Side-chain swaps in a minibinder against a Marinobacteraceae acyl-CoA thioesterase

The starting design was an 89-residue minibinder that laid two helices across a sheet of its target, an acyl-CoA thioesterase from Marinobacteraceae, and paired its second strand with the sheet's edge. All structures and binding effects here were computed, and experiments might show otherwise.

Target sequence: MLKDIQHVCVTAAVDSIHFRAPAKGNDTLLFSLSLNRSWGSSMEIGARVEAENSYTGDTRHILSAFFTFVALDENDKPVDVPEVMPETDEQARRFENAQVRRDGRLKTREKLASR

Starting design: MDEELEEIRESYRRLLEEIAERFREALERNGGDREAFSKLVDDVRELLARFLAEVIVRLSGAASADVEVIKTDDDGGSEVIFVVKITLS

The two are predicted to dock like this:
């Protein structure tokens, strides 16, 4: 079957963006983004931003953010996305940490719903 | 500060619209779901990086930022590094 049906990505959650330090003039910002994990129709992309001092080459952490996307069709029904297959230790760490964040979101949702 | 927050919210709305378009394009392509998905992820990562750069610039008061995209494969294409040079005044 061809997958020609229209789909609308819906952002299900943005975990908090934690600003750890300000950017300064002449900084070089380094953005590292990875697809951490998928769960059926959803996936998490993590972002880490570091600032590099142009004179010393030293880096400092500016922010981290995690974005969850859910693939939906035109009728708001979930559409499966490919599974992530971690191959390195760092990918495995991101893969496992994504589950911790997801479990935390589900726990918070359950707490608010019981009220 | 309310105006900067509103600009960031509007930028986020545009980001989501662009991402939705990329999802639509990926699902309309035949010939390789894995390839279409890989391209989708690459596009989304770049869009997210540009959005976060805009947020950082707006909150810092920077006058301009140059964006230079550098892609690196650290172990098979799972991570992309973007370089943005910030000029603050």
């Amino acid at each position: 079957m061809l997958k020609d049906i229209q789909h609308v990505c819906v952002t299900a959650a943005v975990d908090s963006i934690h600003f750890r330090a300000p950017a300064k003039g002449n900084d070089t910002l380094l953005f590292s983004l990875s697809l951490n994990r998928s769960w059926g129709s959803s996936m998490e992309i993590g972002a880490r931003v570091e600032a590099e001092n142009s004179y010393t080459g030293d880096t400092r952490h500016i922010l981290s953010a995690f974005f969850t996307f859910v693939a939906l069709d035109e009728n708001d029904k979930p559409v499966d996305v490919p599974e992530v297959m971690p191959e390195t230790d760092e990918q495995a760490r991101r893969f496992e940490n994504a589950q911790v964040r997801r479990d935390g979101r589900l726990k918070t949702r359950e707490k608010l719903a019981s009220r | 500060m309310d105006e900067e927050l509103e600009e960031i919210r509007e930028s986020y709305r545009r980001l989501l619209e662009e991402i939705a378009e990329r999802f639509r394009e990926a699902l309309e392509r035949n010939g390789g779901d894995r390839e279409a998905f890989s391209k989708l992820v690459d596009d989304v990562r770049e869009l997210l990086a540009r959005f976060l750069a805009e947020v950082i610039v707006r909150l810092s008061g920077a006058a301009s930022a140059d964006v230079e995209v550098i892609k690196t494969d650290d172990d098979g294409g799972s991570e992309v590094i973007f370089v943005v040079k910030i000029t603050l005044s």

The binder's second helix covered a hydrophobic surface that included target Phe31, Leu33, Leu35, Ile45, Phe67 and Phe69. Each candidate carried swaps in the binder and was compared with the baseline, the best design up to that point.

The first candidate changed aspartate 33 to asparagine, phenylalanine 37 to leucine and aspartate 75 to asparagine. Neither aspartate had a steady contact, while Phe37 touched target Leu35, Met43, Val81 and Pro82. The model said these swaps greatly weakened the interface, and they were dropped. Leu37 reached only Pro82, suggesting that it underfilled this patch, although its effect was not isolated.

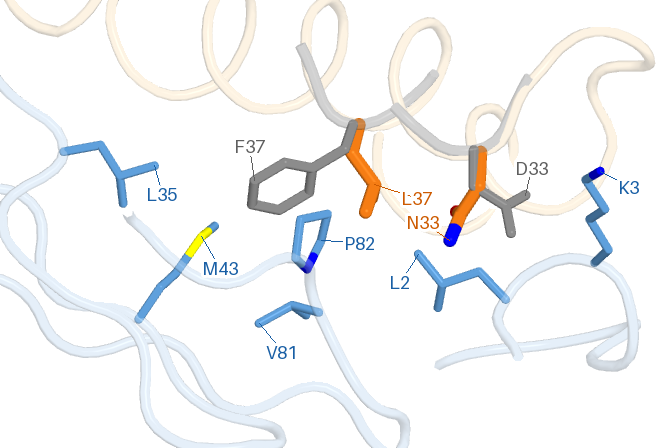
Phenylalanine 37 to leucine and aspartate 33 to asparagine, with target Leu35, Met43, Val81 and Pro82 (old side chains gray, new orange, target blue). These views use one predicted model apiece and draw its polar contacts as dashes; some don't hold up in repeat predictions, and the text doesn't count them.

Leucine 27 to isoleucine altered a first-helix residue with no lasting target contact. The swap was likely beneficial for binding and entered the baseline. Ile27 met target Val79, so its different branching may have extended the hydrophobic contact.

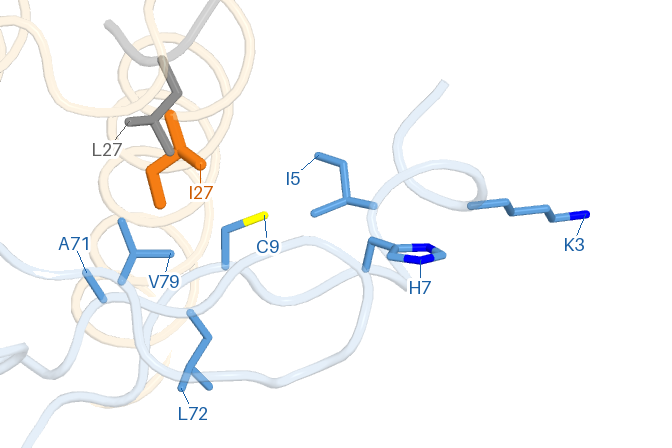
Leucine 27 to isoleucine, near target Cys9, Ala71 and Val79.

The next candidate combined phenylalanine 37 to glutamine, valine 80 to glutamine and isoleucine 86 to valine. In the baseline, Phe37 touched target Val81 and Pro82, Val80 grazed Phe31 and Ser32, and Ile86 touched Leu29 and hydrogen-bonded to the Asp27 backbone. Binding was predicted to be far looser, and the baseline stood. Gln37 kept only Pro82, Gln80 just brushed Leu33, and Val86 lost the backbone bond. Polar amides probably suited these nonpolar surroundings poorly, but no single swap could be blamed.

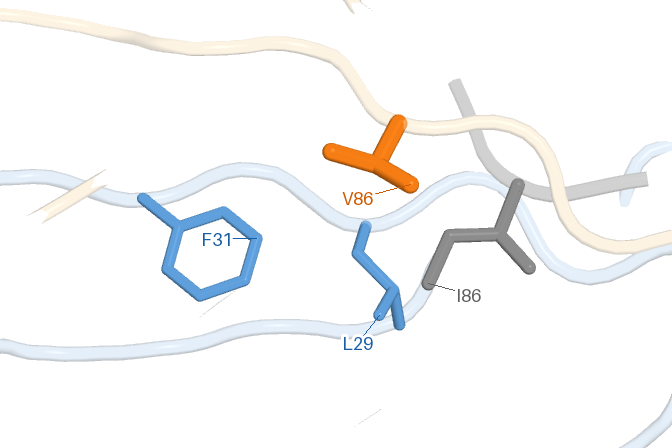
Isoleucine 86 to valine beside target Leu29 and Phe31, with the old binder laid onto the new pose.

Phenylalanine 82 to tyrosine added a hydroxyl to a strand residue that touched target Phe31 and bonded to its backbone. The model left the interface about as strong, and the swap was not kept. Tyr82 retained both contacts and also reached Leu33, with no evident benefit.

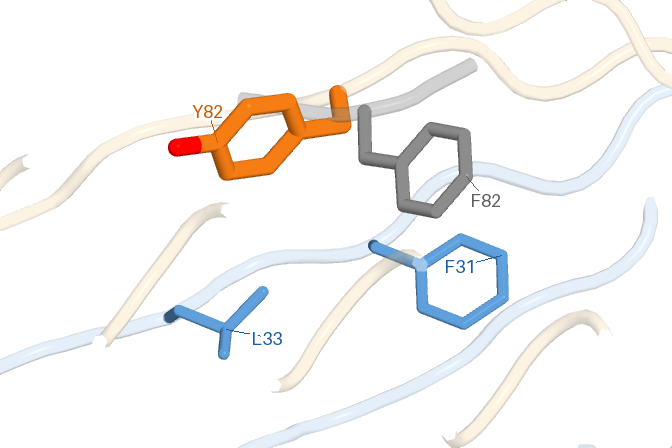
Phenylalanine 82 to tyrosine, with target Phe31 and Leu33.

Glycine 31 to isoleucine, arginine 45 to phenylalanine and valine 80 to alanine came together. Gly31 had no steady partner, Arg45 lay against target Leu33 and Ile45 and hydrogen-bonded to the Leu33 backbone, and Val80 made only glancing contacts. The set was likely favorable for binding and became the baseline. Ile31 reached target Val81, Phe45 covered Leu33, Ser34, Leu35 and Ile45, and Ala80 paired with the Leu33 backbone, although binder Ile27 lost Val79. Broader hydrophobic cover and closer strand pairing may both have contributed.

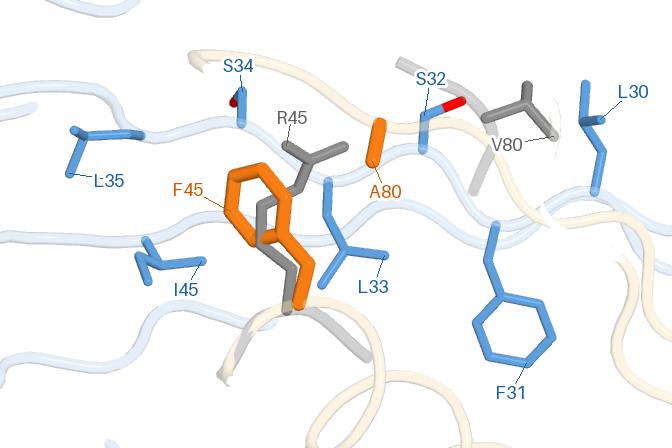
Arginine 45 to phenylalanine and valine 80 to alanine, with target Leu33, Ser34, Leu35 and Ile45.

Leucine 48 to isoleucine changed a helix residue nestled among target Leu33, Ile45, Phe67 and Phe69. Predicted binding was on par with the baseline, which was retained. Ile48 lost Ile45 but held the others, apparently enough for this hydrophobic site.

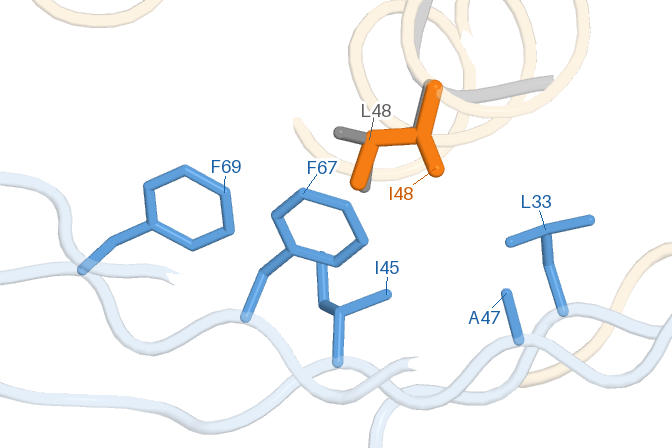
Leucine 48 to isoleucine, among target Leu33, Ile45, Phe67 and Phe69.

Another candidate joined leucine 48 to methionine, glutamate 79 to arginine and phenylalanine 82 to tyrosine. Leu48 sat as before, Glu79 touched target Ser34, hydrogen-bonded to Gln91 and formed a salt bridge with Arg94, and Phe82 touched Phe31 and Leu33. The model judged the interface essentially unchanged, and nothing was carried forward. Met48 and Tyr82 kept their predecessors' partners, while Arg79 lost both polar links and placed a like charge near Arg94. The salt bridge therefore seemed to matter little, unless the other swaps compensated.

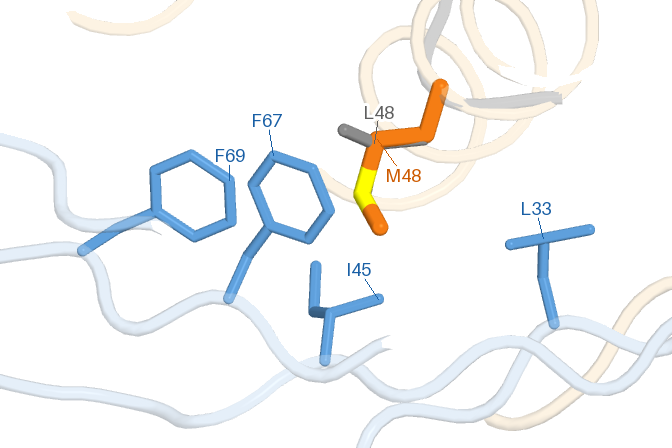
Leucine 48 to methionine, among target Leu33, Ile45, Phe67 and Phe69.

Valine 55 to isoleucine enlarged a residue resting against target Phe19. It was likely neutral for binding and was set aside. Ile55 touched the same ring, and its extra carbon found no new partner.

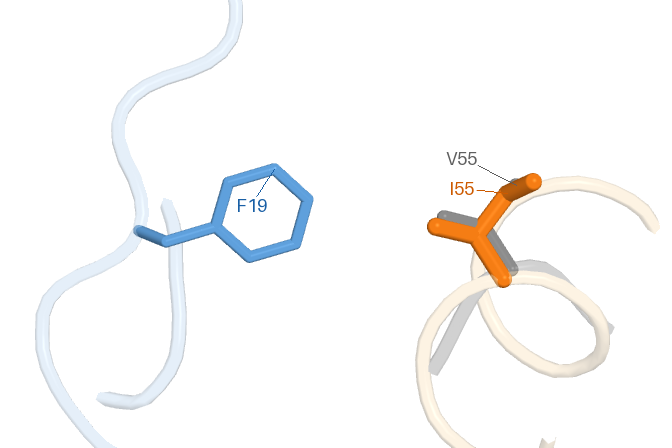
Valine 55 to isoleucine, beside target Phe19.

Phenylalanine 37 to leucine was then combined with alanine 49 to glutamate and leucine 52 to proline. Phe37 covered target Leu35, Met43, Val81 and Pro82, Ala49 touched Phe31, and Leu52 touched Phe31, Leu63 and Phe67. The binder was expected to hold far more loosely, and the swaps were discarded. The model could not place it reliably, so no new contacts could be read. Proline, which lacks a backbone amide hydrogen, may have disrupted the helix, though the other swaps could also have contributed.

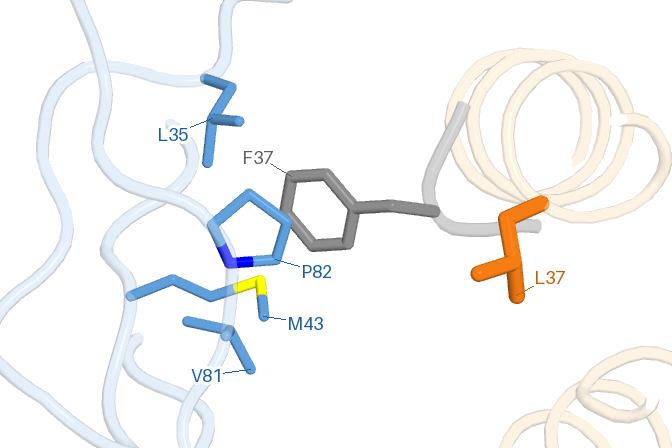
Phenylalanine 37 to leucine near target Leu35, Met43, Val81 and Pro82, with the variant laid onto the earlier pose.

Phenylalanine 82 to isoleucine replaced the ring that touched target Phe31 and Leu33. The model said this strengthened the interface, and it joined the baseline. Ile82 kept Leu33 and the backbone bond to Phe31. Farther along, binder Lys85 and Ile86 gained contact with target Asn26 and Asp27, and binder Leu88 bonded to the Gly25 backbone. A smaller, beta-branched residue may have let the strand settle better than either aromatic did.

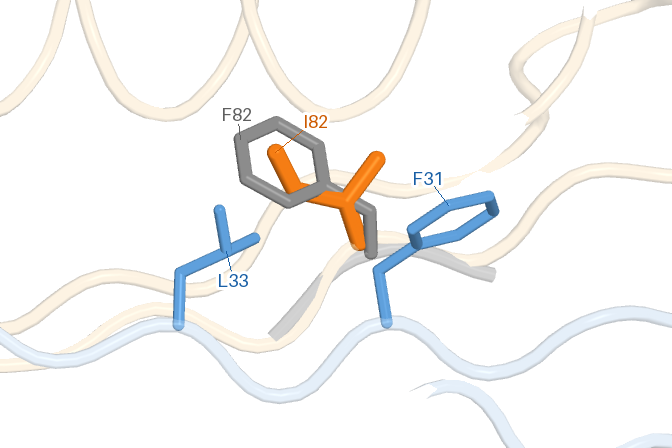
Phenylalanine 82 to isoleucine, with target Phe31 and Leu33.

Valine 57 to leucine involved a helix position with no steady target contact. It was likely detrimental to binding and was not kept. Leu57 also had no partner, but binder Val55, Lys85 and Ile86 lost contacts with target Phe19, Asn26 and Asp27, respectively, hinting at an indirect shift in the binder's packing.

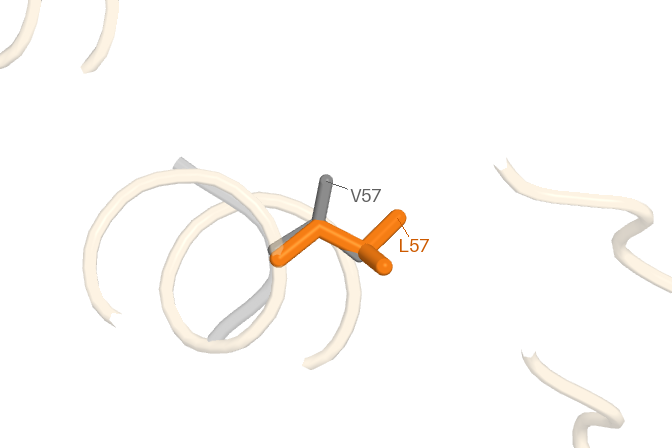
Valine 57 to leucine, with no target residue close enough to draw.

Glycine 32 to arginine changed a loop residue that skimmed target Pro82. Predicted binding matched the baseline, which stayed in place. Arg32 hydrogen-bonded to the target's Val81 backbone, but such a bond may only have replaced one to water.

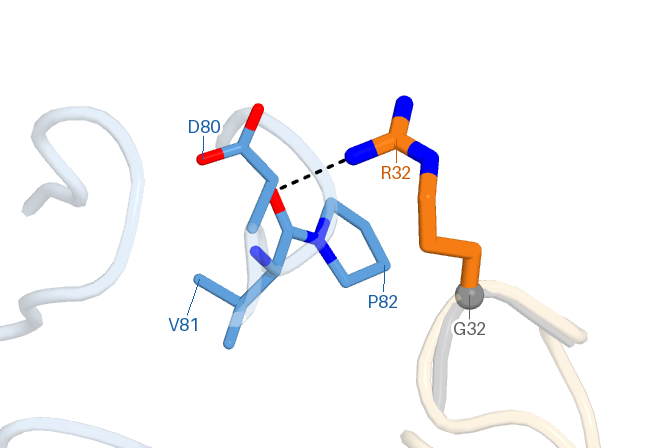
Glycine 32 to arginine, near target Asp80, Val81 and Pro82.

Alanine 53 to serine, glutamate 79 to serine and isoleucine 81 to lysine formed the next candidate. Ala53 touched target Phe31, Glu79 engaged Gln91 and Arg94, and Ile81 grazed Phe31 and Ser32. The model found the interface about equally strong, and the swaps were left out. Ser53 made only faint contacts, Ser79 traded its polar links for contact with Ser34, and Lys81 hydrogen-bonded to Ser32. The salt bridge again looked dispensable, though gains and losses may have cancelled.

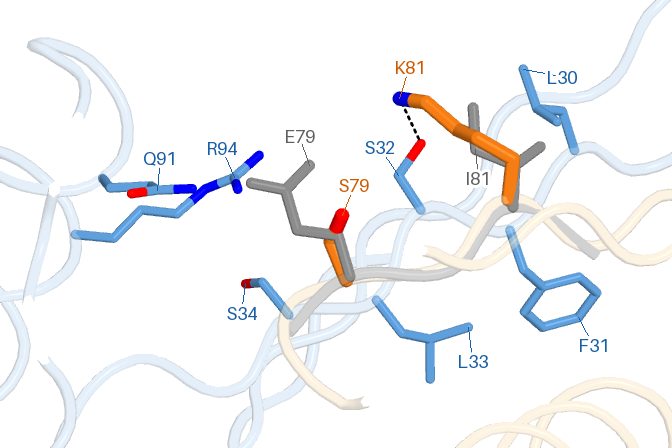
Glutamate 79 to serine and isoleucine 81 to lysine, with target Ser32, Ser34, Gln91 and Arg94.

Leucine 48 to alanine accompanied alanine 49 to glutamate and isoleucine 86 to valine. Leu48 occupied its hydrophobic site, Ala49 touched target Phe31, and Ile86 touched Asp27 and Leu29. The combination was likely unfavorable for binding and was dropped. Ala48 only brushed Leu33, Glu49 set a charge against Phe31, and Val86 kept Leu29 and its backbone pairing. The vacated space at position 48 was a plausible cause, though not an isolated one.

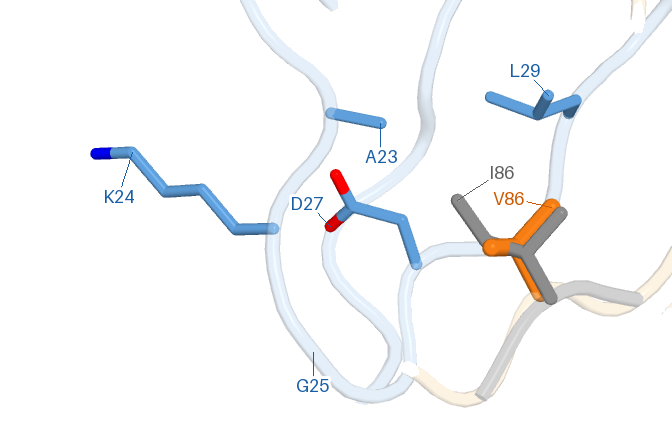
Isoleucine 86 to valine, near target Gly25, Asp27 and Leu29.

Phenylalanine 45 to methionine replaced the ring spanning target Leu33, Ser34, Leu35 and Ile45. The binder was predicted to be looser, so Phe45 stayed. Met45 missed Leu35, and several contacts along the binder's strand lapsed, suggesting that the broad, rigid ring covered this surface better than a flexible chain.

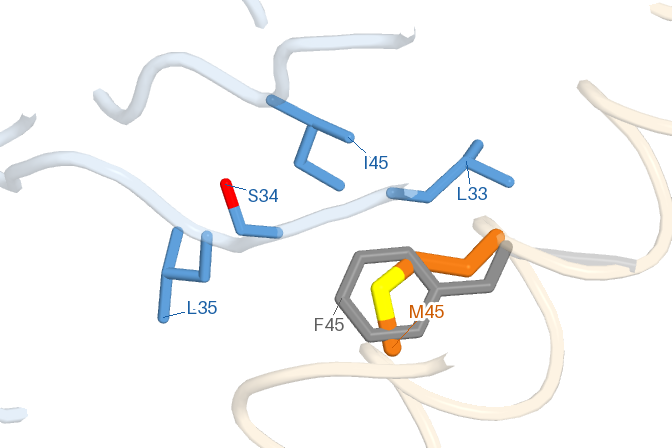
Phenylalanine 45 to methionine, with target Leu33, Ser34, Leu35 and Ile45.

Alanine 80 to tyrosine enlarged the residue paired with the target's Leu33 backbone. The model said this weakened the interface, and Ala80 was retained. Tyr80 lost that bond and made only glancing contacts, while binder Ser78 lost its backbone bond to target Leu35. The bulky ring probably held the strands apart.

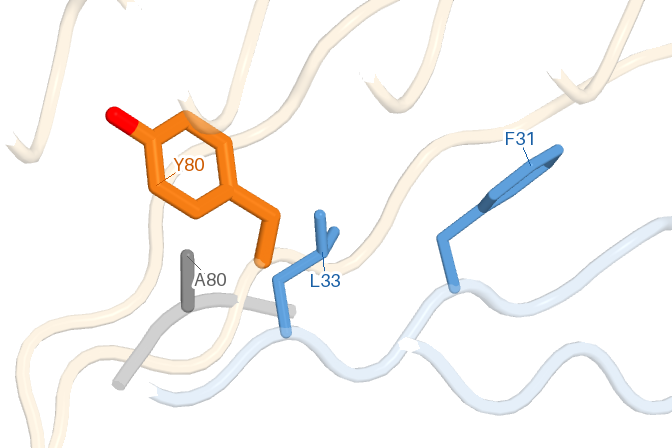
Alanine 80 to tyrosine, beside target Phe31 and Leu33.

The best design overall carried leucine 27 to isoleucine, glycine 31 to isoleucine, arginine 45 to phenylalanine, valine 80 to alanine and phenylalanine 82 to isoleucine. It was predicted to bind far better than the starting design, with a confidently modelled interface.

Final design: MDEELEEIRESYRRLLEEIAERFREAIERNIGDREAFSKLVDDVFELLARFLAEVIVRLSGAASADVEVIKTDDDGGSEAIIVVKITLS

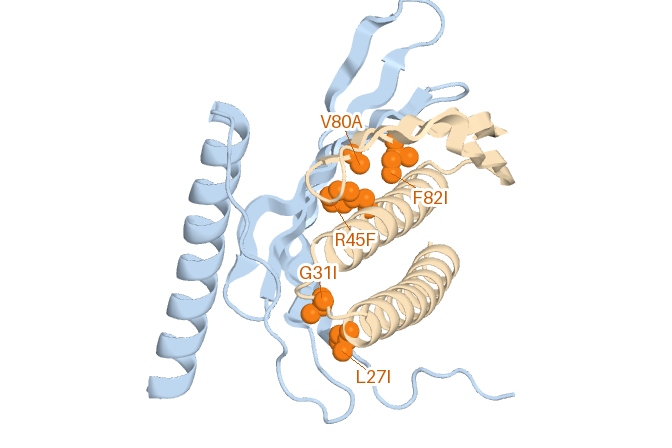
The final complex, with the target pale blue, the binder pale orange and the changed side chains as orange spheres.

Overall, the predictions favored hydrophobic cover of the target's sheet and close backbone pairing from target Gly25 to Leu35. On the binder's helices, they favored phenylalanine at 45, a sizeable nonpolar residue at 48 and isoleucine at 27. Phe37 and Leu52 also appeared worth keeping, although they were only replaced in combinations. Along the strand, the model preferred small alanine at 80 and isoleucine over an aromatic at 82, while polar contacts from positions 32 and 79 seemed to add little. The predictions argued against bulk at 80, methionine at 45 and leucine at 57 and, less certainly, against proline in the second helix or small, polar or charged replacements at 37, 48 and 49.